Student: One arginine on the target catches my eye, because it faces two aspartates of the binder at once. The target is a nuclear transport factor 2 family protein from Cohaesibacter, and the binder is a nanobody.
Target sequence: MTNTVPIAVLRYFAARSPQAVVNCFSDDGTAMDEGNMYHGKAEILQWREAASKIQFEEEILSSRQDGSQTIVSCRLTGDFKGSPVNLDFCFELDGDQVSRLEIA
Starting nanobody: QVQLQESGGGLVQAGGSLRLSCAASGRTDSIGIMGWFRQAPGTEREFVAAIDRDSGRTYYADSVKGRFTISIDKAKNTVYLQMNSLKPEDTAVYYCAAFQEDEDGDVTDYWGQGTQVTVSS

In silico complex, binder last:
């Protein structure tokens, strides 16, 4: 199935609190952001709590499937160096949960 | 709890238009995203369009981009799907969905019962 957005990915983008983001991931899930890897729900929570201190907006530009990954291209604008920037959110899923997210 | 009710489906000739509505009731103030999925017989439910209730940002499947427009009336808690230039492959049951974060930080998806859209050639 190409050019579709899985429910798990929409759930991720609907999450507002750091805990809600964490709850989207599998127990052994990983996130990679700015070259840093966060493994497991405790580290992912730390990541999202730190990220929540920065005001930014995400604009989803497109989505596609690439093999087993769902890739959502976003434009981020906010109070950070390098704004605005286009980033890809590359999701790997395990059932209804995110097993791996890489933002680059 | 959130309840969703779709309306506006029907039979239309190819090239025609339809406007779907989805009214949300219940605890609607924490809904983050509302959207539309569709399912044809023998296929998996596929994403069509979504709108972020807070920012108004919209998301579209490539297959409908440029032909369908999603919008929201926040005062009525109602999301709309304007479907133009309809094609036979758009024939499906269209389901409204809402994604809501609860007090425990779980994002729960709620679904309507669906509305049939049939596009004849």
């Amino acid at each position: 199935m190409t050019n579709t957005v899985p429910i798990a990915v929409l759930r991720y983008f609907a999450a507002r609190s750091p805990q809600a983001v964490v709850n989207c991931f599998s127990d052994d899930g990983t996130a990679m952001d700015e070259g840093n890897m966060y493994h497991g729900k405790a580290e992912i929570l730390q990541w999202r709590e730190a990220a929540s201190k920065i005001q930014f907006e995400e604009e989803i530009l497109s989505s596609r499937q690439d093999g087993s990954q769902t890739i959502v291209s976003c434009r981020l604008t906010g109070d950070f160096k390098g704004s605005p920037v286009n980033l890809d959110f590359c999701f790997e899923l395990d059932g209804d949960q995110v097993s791996r997210l890489e933002i680059a | 709890q959130v309840q969703l009710q779709e309306s506006g489906g029907g039979l239309v000739q190819a090239g025609g238009s339809l406007r779907l509505s989805c009214a949300a009731s219940g605890r609607t103030d924490s809904i983050g995203i509302m959207g539309w999925f569709r399912q044809a017989p023998g296929t998996e439910r596929e994403f069509v369009a979504a709108i972020d209730r807070d920012s108004g940002r919209t998301y579209y499947a490539d297959s409908v981009k440029g032909r369908f427009t999603i919008s929201i009336d926040k005062a009525k808690n109602t999301v709309y799907l304007q479907m133009n230039s309809l094609k036979p492959e758009d024939t499906a049951v269209y389901y409204c969905a809402a994604f809501q974060e609860d007090e425990d930080g779980d994002v729960t998806d709620y679904w309507g019962q669906g509305t049939q859209v049939t596009v004849s050639s």
Numbering simply runs along each chain. What holds the two together at the start?

Tutor: That arginine is the target's Arg16. The binder's Asp52 and Asp54, both in CDR2, form salt bridges with it, and the backbone of Gly32 in CDR1 adds a hydrogen bond. Beside it lies a greasy patch, the target's Ile7, Leu10, Phe13 and Ala14, covered by the binder's Ile33, Phe37 and Phe99. CDR3 also reaches the target's Asn23, while the end of CDR2 lies along the target strand from Glu58 to Ser63. Nothing here comes from a lab bench: the structures are modelled, and each effect is judged by how well a structure prediction model rates the interface.

Student: Take the first mutant, with two edits: arginine 57 to proline in CDR2 and phenylalanine 99 to tyrosine in CDR3. What do the old residues do?

Tutor: Arg57 lies against the target's Glu58 and Glu59 and hydrogen-bonds to the backbone of Glu58. Phe99 covers the target's Ile7, Leu10 and Arg11. The pair is disfavored by the calculation, so the starting design remains the working design. Tyr99 keeps its neighbors and adds Ala14, whereas Pro57 has no lasting contact. Proline's side chain cannot hydrogen-bond, which may be part of the cost, but the two edits are not separated.

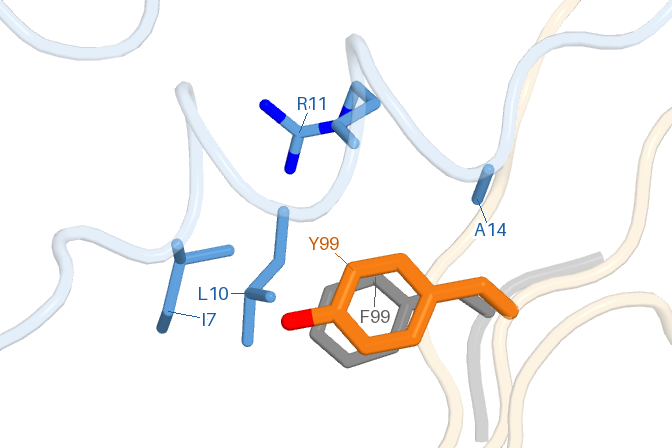
Phenylalanine 99 to tyrosine, with the old side chain gray, the new one orange, and the target's Ile7, Leu10, Arg11 and Ala14 blue. Only one of the repeated predictions is pictured each time, with dashes for its possible hydrogen bonds; the text goes by what most predictions agree on, which may be fewer bonds.

Student: Now arginine 57 to glutamine, together with tyrosine 59 to glutamine, also in CDR2?

Tutor: Arg57 has the glutamate contacts just described, and Tyr59 rests on the target's Ile60. Predicted affinity increases, and this mutant becomes the working design. Gln57 touches only Glu59, while Gln59 stays on Ile60 and gains a hydrogen bond to the target's Ser63. That new bond, polar group to polar group, may help, though the gain belongs to the pair.

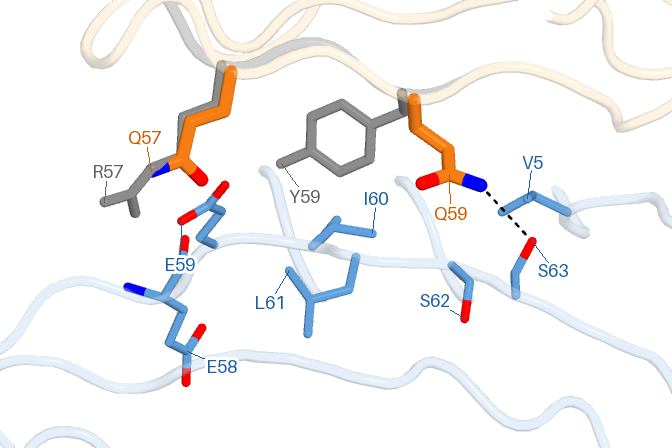
Arginine 57 to glutamine and tyrosine 59 to glutamine, near the target's Val5, Glu58, Glu59, Ile60, Leu61, Ser62 and Ser63.

Student: What about glycine 105 to proline, in CDR3?

Tutor: Gly105 has no side chain to offer; its backbone hydrogen-bonds to the target's Asn23. The edit is expected to hurt, and the working design stays. Pro105 loses that bond and the whole pose shifts: Gly32 and Asp54 let go of the target's Arg16, although Glu101 picks up new contacts with it. Proline is stiffer than glycine, so the loop may be unable to keep its shape.

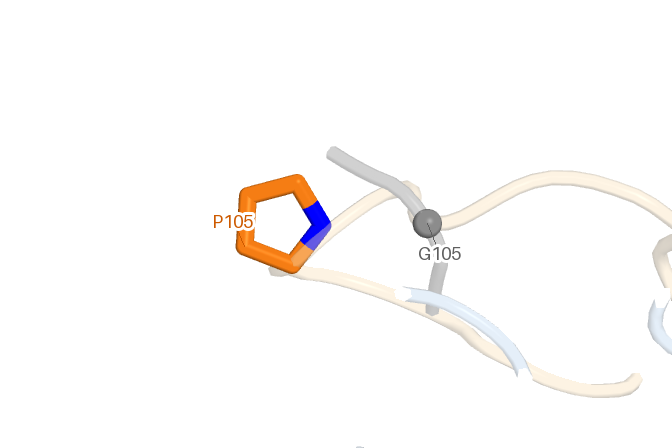
Glycine 105 to proline, with the old binder laid onto the new pose and no target residue close enough to be drawn.

Student: Next, glutamate 101 to isoleucine with aspartate 106 to serine, both in CDR3?

Tutor: Glu101 is busy: its side chain hydrogen-bonds to the backbone of the target's Arg16 and Ser17 and to the Ser17 side chain, and it lies against Ala20. Asp106 hydrogen-bonds to the target's Asn23. Predicted affinity is much lower, so the working design is kept. The model is too unsure of this complex for its new contacts to be read. Isoleucine's side chain cannot hydrogen-bond, which probably matters, but the shares of the two edits are unknown.

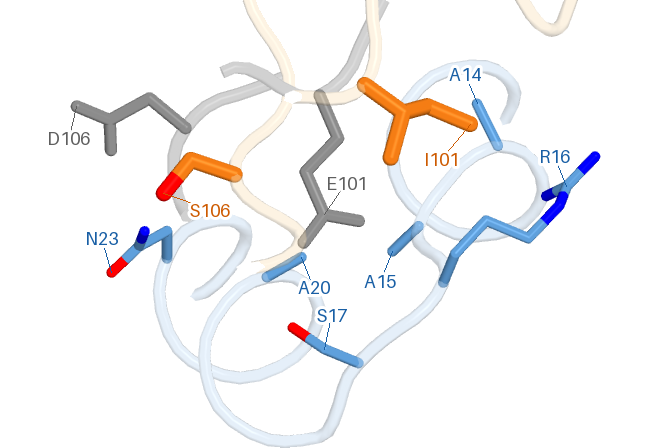
Glutamate 101 to isoleucine and aspartate 106 to serine, near the target's Ala14, Ala15, Arg16, Ser17, Ala20 and Asn23.

Student: And glutamine 57 to serine with valine 107 to isoleucine?

Tutor: Gln57 only touches the target's Glu59. Val107, in CDR3, sits against the target's Arg11, Ala14 and Ala15. The calculation favors this mutant, and it is the new working design. Ser57 now hydrogen-bonds to the backbone of the target's Ile60 and rests on that residue; Ile107 keeps the same three neighbors. The small polar serine may suit this strand, but the larger isoleucine could contribute too.

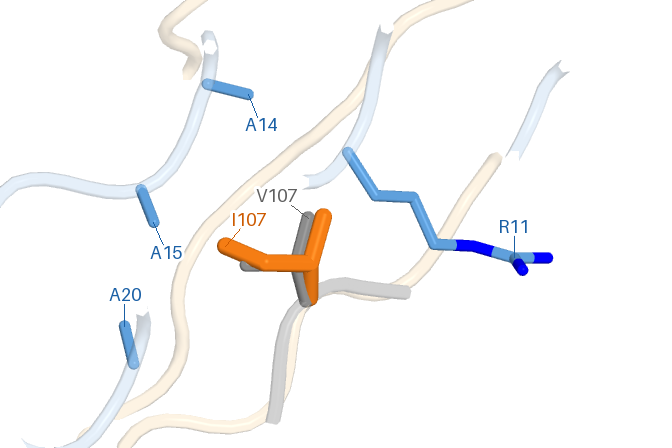
Valine 107 to isoleucine, near the target's Arg11, Ala14, Ala15 and Ala20.

Student: Does glycine 56 to leucine, one position earlier in CDR2, change anything?

Tutor: Gly56 has no lasting contact with the target. Predicted affinity is essentially unchanged, and the working design stays. Leu56 finds no partner either, which fits a side chain that plays no direct part in the interface.

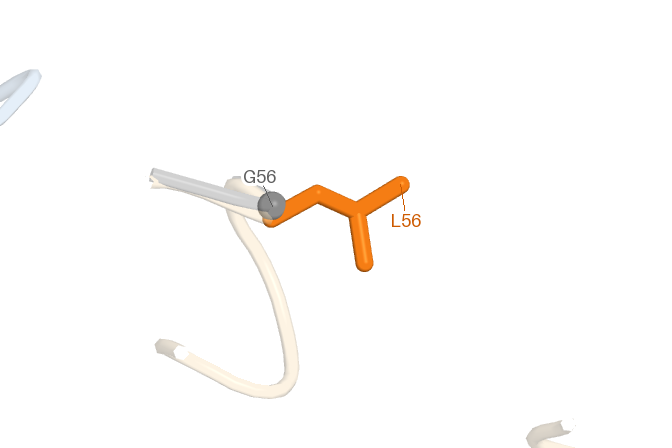
Glycine 56 to leucine, with no target residue close enough to be drawn.

Student: Threonine 108 to asparagine, near the end of CDR3?

Tutor: Thr108 also makes no steady contact. The calculation sees no real difference, so the working design is retained. Asn108 touches nothing on the target; the only change is that Ser57 now also meets the target's Glu59. Swapping one polar side chain for another away from the contact surface would be expected to matter little.

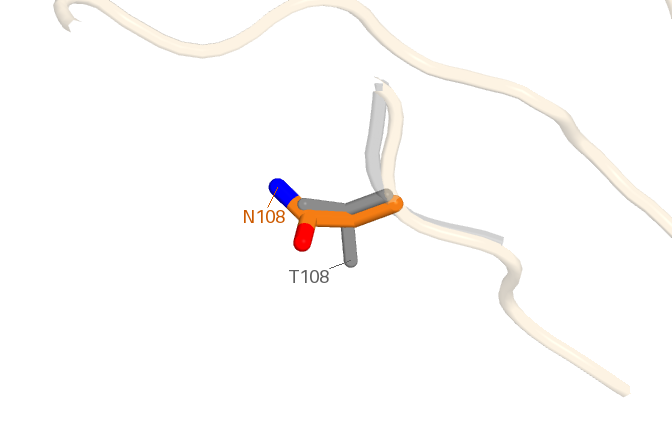
Threonine 108 to asparagine, with no target residue close enough to be drawn.

Student: Phenylalanine 99 comes up again, this time alone, to valine.

Tutor: Phe99 still covers the target's Ile7, Leu10 and Arg11. The edit is expected to hurt, and the working design does not change. Val99 reaches Arg11 and Ala14 but gives up Ile7 and Leu10. Elsewhere, Gly32 loses its bond to the target's Arg16 and Ser57 leaves Ile60, despite a few small gains. Valine is smaller and not aromatic, so it probably covers too little of the greasy patch.

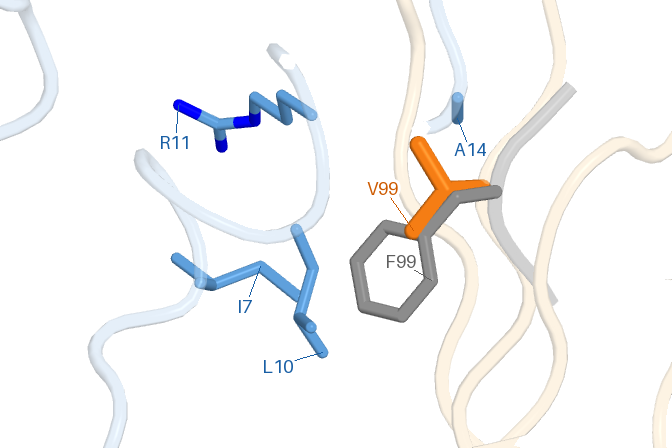
Phenylalanine 99 to valine, near the target's Ile7, Leu10, Arg11 and Ala14.

Student: Glutamine 59 to leucine would remove a polar group. What does it give up?

Tutor: It gives up the hydrogen bond to the target's Ser63; Gln59 also rests on Ile60. Predicted affinity is higher, and this mutant becomes the working design. Leu59 spreads over the target's Val5, Ile60, Ser62 and Ser63, and nearby Asp62 of the binder gains a hydrogen bond to the target's Asn3. A nonpolar side chain of this size likely suits Val5 and Ile60 better than an amide does.

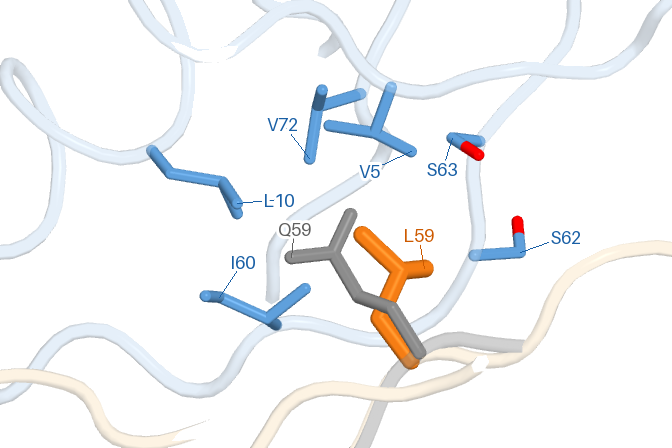
Glutamine 59 to leucine, near the target's Val5, Leu10, Ile60, Ser62, Ser63 and Val72.

Student: Then try something bigger there: leucine 59 to tryptophan, with serine 57 to threonine.

Tutor: Leu59 has the four neighbors just listed. Ser57 touches the target's Glu59 and Ile60 and hydrogen-bonds to the backbone of Ile60. Predicted affinity decreases, so the working design holds. Trp59 reaches Leu10 and Phe13 but leaves Ser62 and Ser63; Thr57 keeps its neighbors without the hydrogen bond. Tryptophan may be too bulky here, or the lost bond may count; the pair cannot tell us.

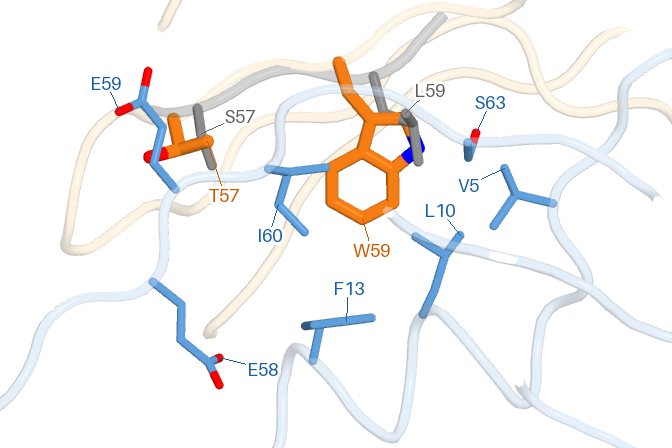
Leucine 59 to tryptophan and serine 57 to threonine, near the target's Val5, Leu10, Phe13, Glu58, Glu59, Ile60 and Ser63.

Student: Glycine 105 to serine, with isoleucine 107 back to valine?

Tutor: Gly105 holds the target's Asn23 through its backbone, and Ile107 covers Arg11, Ala14 and Ala15. The mutant comes out level with the working design, which stays. Ser105 keeps the backbone bond and adds contact with the target's Gln19 and Ala20, but neighboring Asp104 loses its own bond to Asn23. Val107 keeps all three neighbors. The small size of serine may let the loop tolerate it, though opposing effects could also cancel.

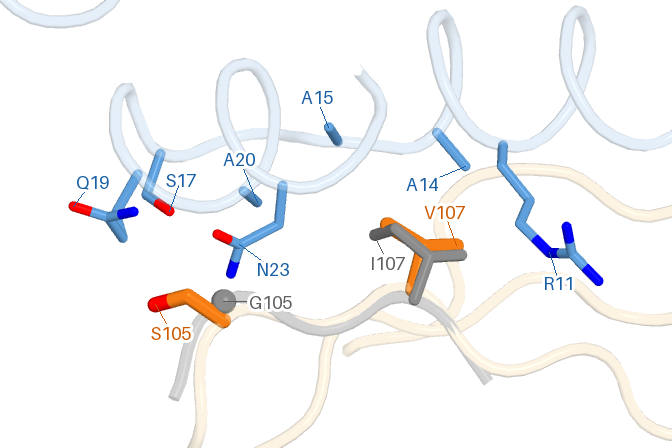
Isoleucine 107 to valine and glycine 105 to serine, near the target's Arg11, Ala14, Ala15, Ser17, Gln19, Ala20 and Asn23.

Student: Leucine 59 back to glutamine, plus aspartate 104 to proline?

Tutor: Leu59 has its four neighbors, and the backbone of Asp104 hydrogen-bonds to the target's Asn23. This mutant is disfavored by the calculation, leaving the working design in place. Gln59 returns to Ile60 and Ser63, while Pro104 only grazes Ser17 and Gln19. Gly32 and Asp106 also lose their bonds to the target. Glutamine at 59 already ranks below leucine by itself, so it can explain a drop; what the proline adds is unclear.

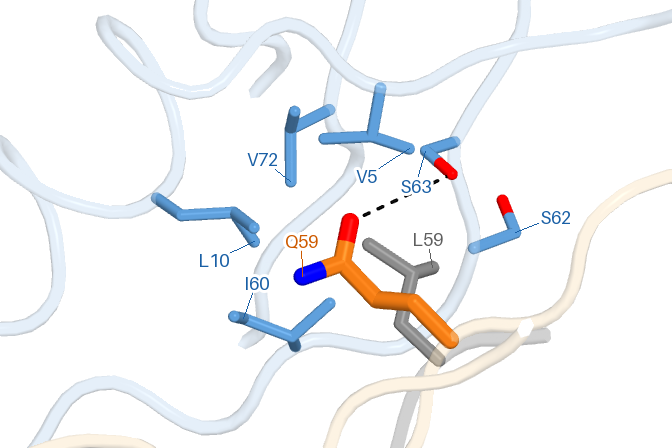
Leucine 59 to glutamine, near the target's Val5, Leu10, Ile60, Ser62, Ser63 and Val72.

Student: Serine 55 to histidine in CDR2, with aspartate 109 to lysine in CDR3?

Tutor: Ser55 merely brushes the target's Glu58, whereas Asp109 forms a salt bridge with the target's Arg11. Even so, predicted affinity barely moves, and the working design stays. His55 settles against the target's Glu57 and Glu59. Lys109, now the same charge as Arg11, loses the salt bridge and lies on Ile7, which Trp111 no longer touches. Perhaps the histidine contacts offset the loss, but the contacts alone don't settle it.

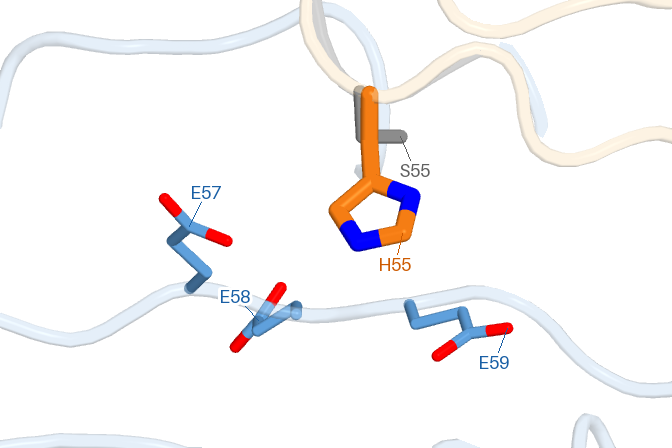
Serine 55 to histidine, near the target's Glu57, Glu58 and Glu59.

Student: Glycine 56 to leucine again, now with leucine 59 to tyrosine?

Tutor: Gly56 touches nothing, and Leu59 covers Val5, Ile60, Ser62 and Ser63. The mutant is expected to hurt, so the working design remains. Leu56 is still idle, and Tyr59 keeps only Ile60. Since the edit at 56 made no difference alone, in an earlier background, tyrosine is the likelier cause, perhaps because its ring leaves Val5 uncovered.

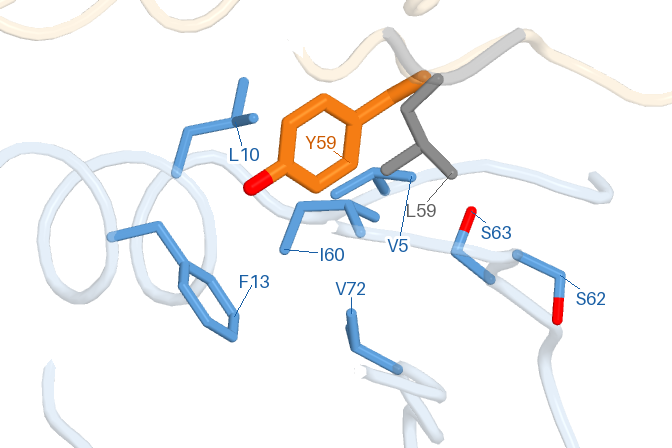
Leucine 59 to tyrosine, near the target's Val5, Leu10, Phe13, Ile60, Ser62, Ser63 and Val72.

Student: Leucine 59 to phenylalanine, with phenylalanine 99 to aspartate?

Tutor: Leu59 holds its usual place, and Phe99 covers Ile7, Leu10 and Arg11. Predicted affinity falls sharply; the working design is unchanged. Phe59 gathers plenty of greasy contact, with the target's Val5, Leu10, Phe13, Ile60 and Val72, but Asp99 has only glancing contact around the old Phe99 site. A charged group facing Ile7 and Leu10 is a probable cause, though the share of Phe59 isn't isolated.

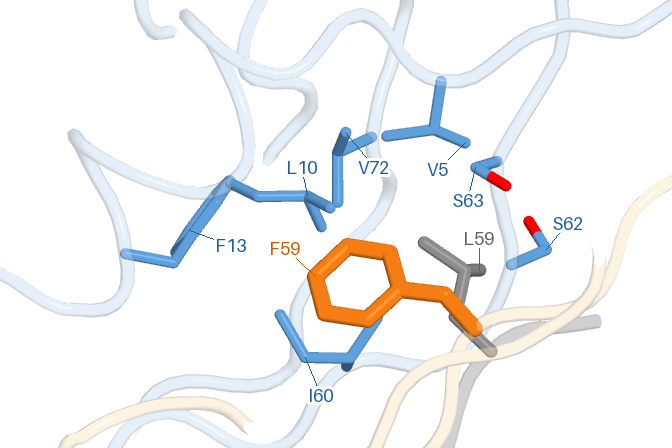
Leucine 59 to phenylalanine, near the target's Val5, Leu10, Phe13, Ile60, Ser62, Ser63 and Val72.

Student: Serine 55 to glycine, by itself?

Tutor: Ser55 has just that faint contact with the target's Glu58. The calculation rates the mutant about equal, and the working design is kept. Gly55 makes no steady contact, so there was probably little to lose.

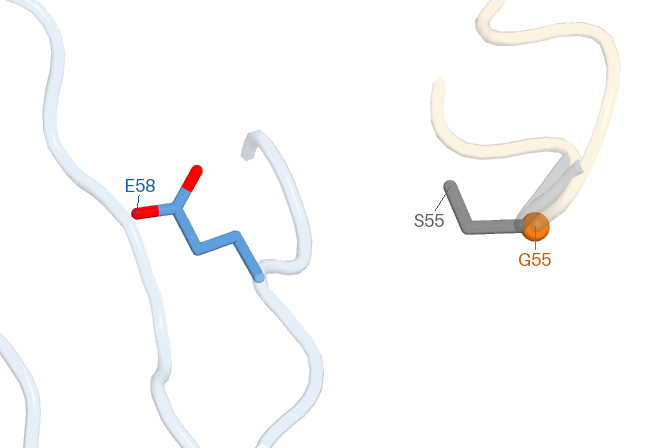
Serine 55 to glycine, near the target's Glu58.

Student: Isoleucine 33 to phenylalanine in CDR1, with serine 57 to threonine?

Tutor: Ile33 sits on the target's Phe13 and Ala14, and Ser57 has its hydrogen bond to the backbone of Ile60. The pair is strongly disfavored, so the working design stands. Phe33 keeps both neighbors and adds Ile60, while Thr57 again loses the hydrogen bond. The contacts don't explain so large a drop; the bulkier ring may crowd the site, but neither edit was tried alone.

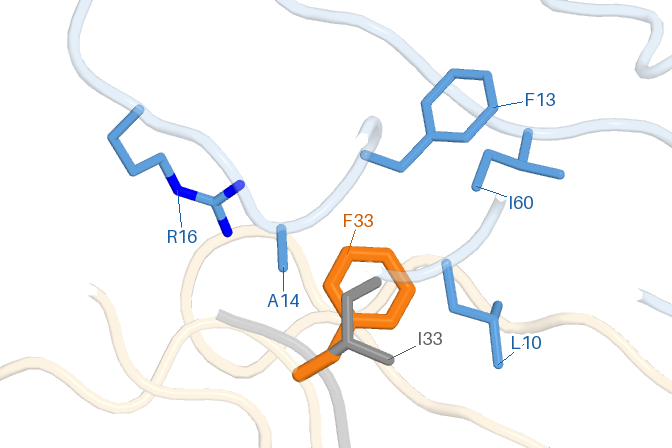
Isoleucine 33 to phenylalanine, near the target's Leu10, Phe13, Ala14, Arg16 and Ile60.

Student: So which design is best overall, and how does it differ from the start?

Tutor: It is the mutant that brought in Leu59. Against the start it carries serine at 57, leucine at 59 and isoleucine at 107, and its predicted affinity is far higher.
Best design: QVQLQESGGGLVQAGGSLRLSCAASGRTDSIGIMGWFRQAPGTEREFVAAIDRDSGSTLYADSVKGRFTISIDKAKNTVYLQMNSLKPEDTAVYYCAAFQEDEDGDITDYWGQGTQVTVSS

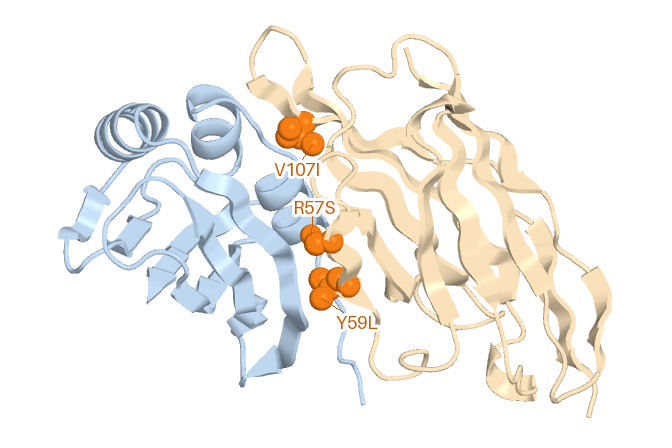
The whole final complex, with the target pale blue, the binder pale orange, and the side chains that differ from the start as orange spheres.

Student: What, then, does this target want from a binder?

Tutor: The predictions favor a medium-sized greasy side chain at 59, over the target's Val5 and Ile60. Leucine beats glutamine directly; tyrosine, tryptophan and phenylalanine all appear in losing mutants, though each with a second edit. At 99 they favor phenylalanine over the target's Ile7 and Leu10: valine alone is worse, and tyrosine and aspartate fall in losing pairs. At 57, a small polar serine looks suitable, while threonine loses its hydrogen bond and features in two losing pairs.

In CDR3, keep Gly105 flexible and avoid proline there; serine seems tolerated. Keeping the acids at 101 and 106 is prudent, since replacing both is very costly, though which matters more is unknown. Position 107 accepts valine or isoleucine, with no clear winner. Asp52 and Asp54 answer the positive charge of the target's Arg16 and were never edited, so their value is inferred from contacts alone. Positions 55, 56 and 108 appear to have little influence, which leaves them freer for other needs.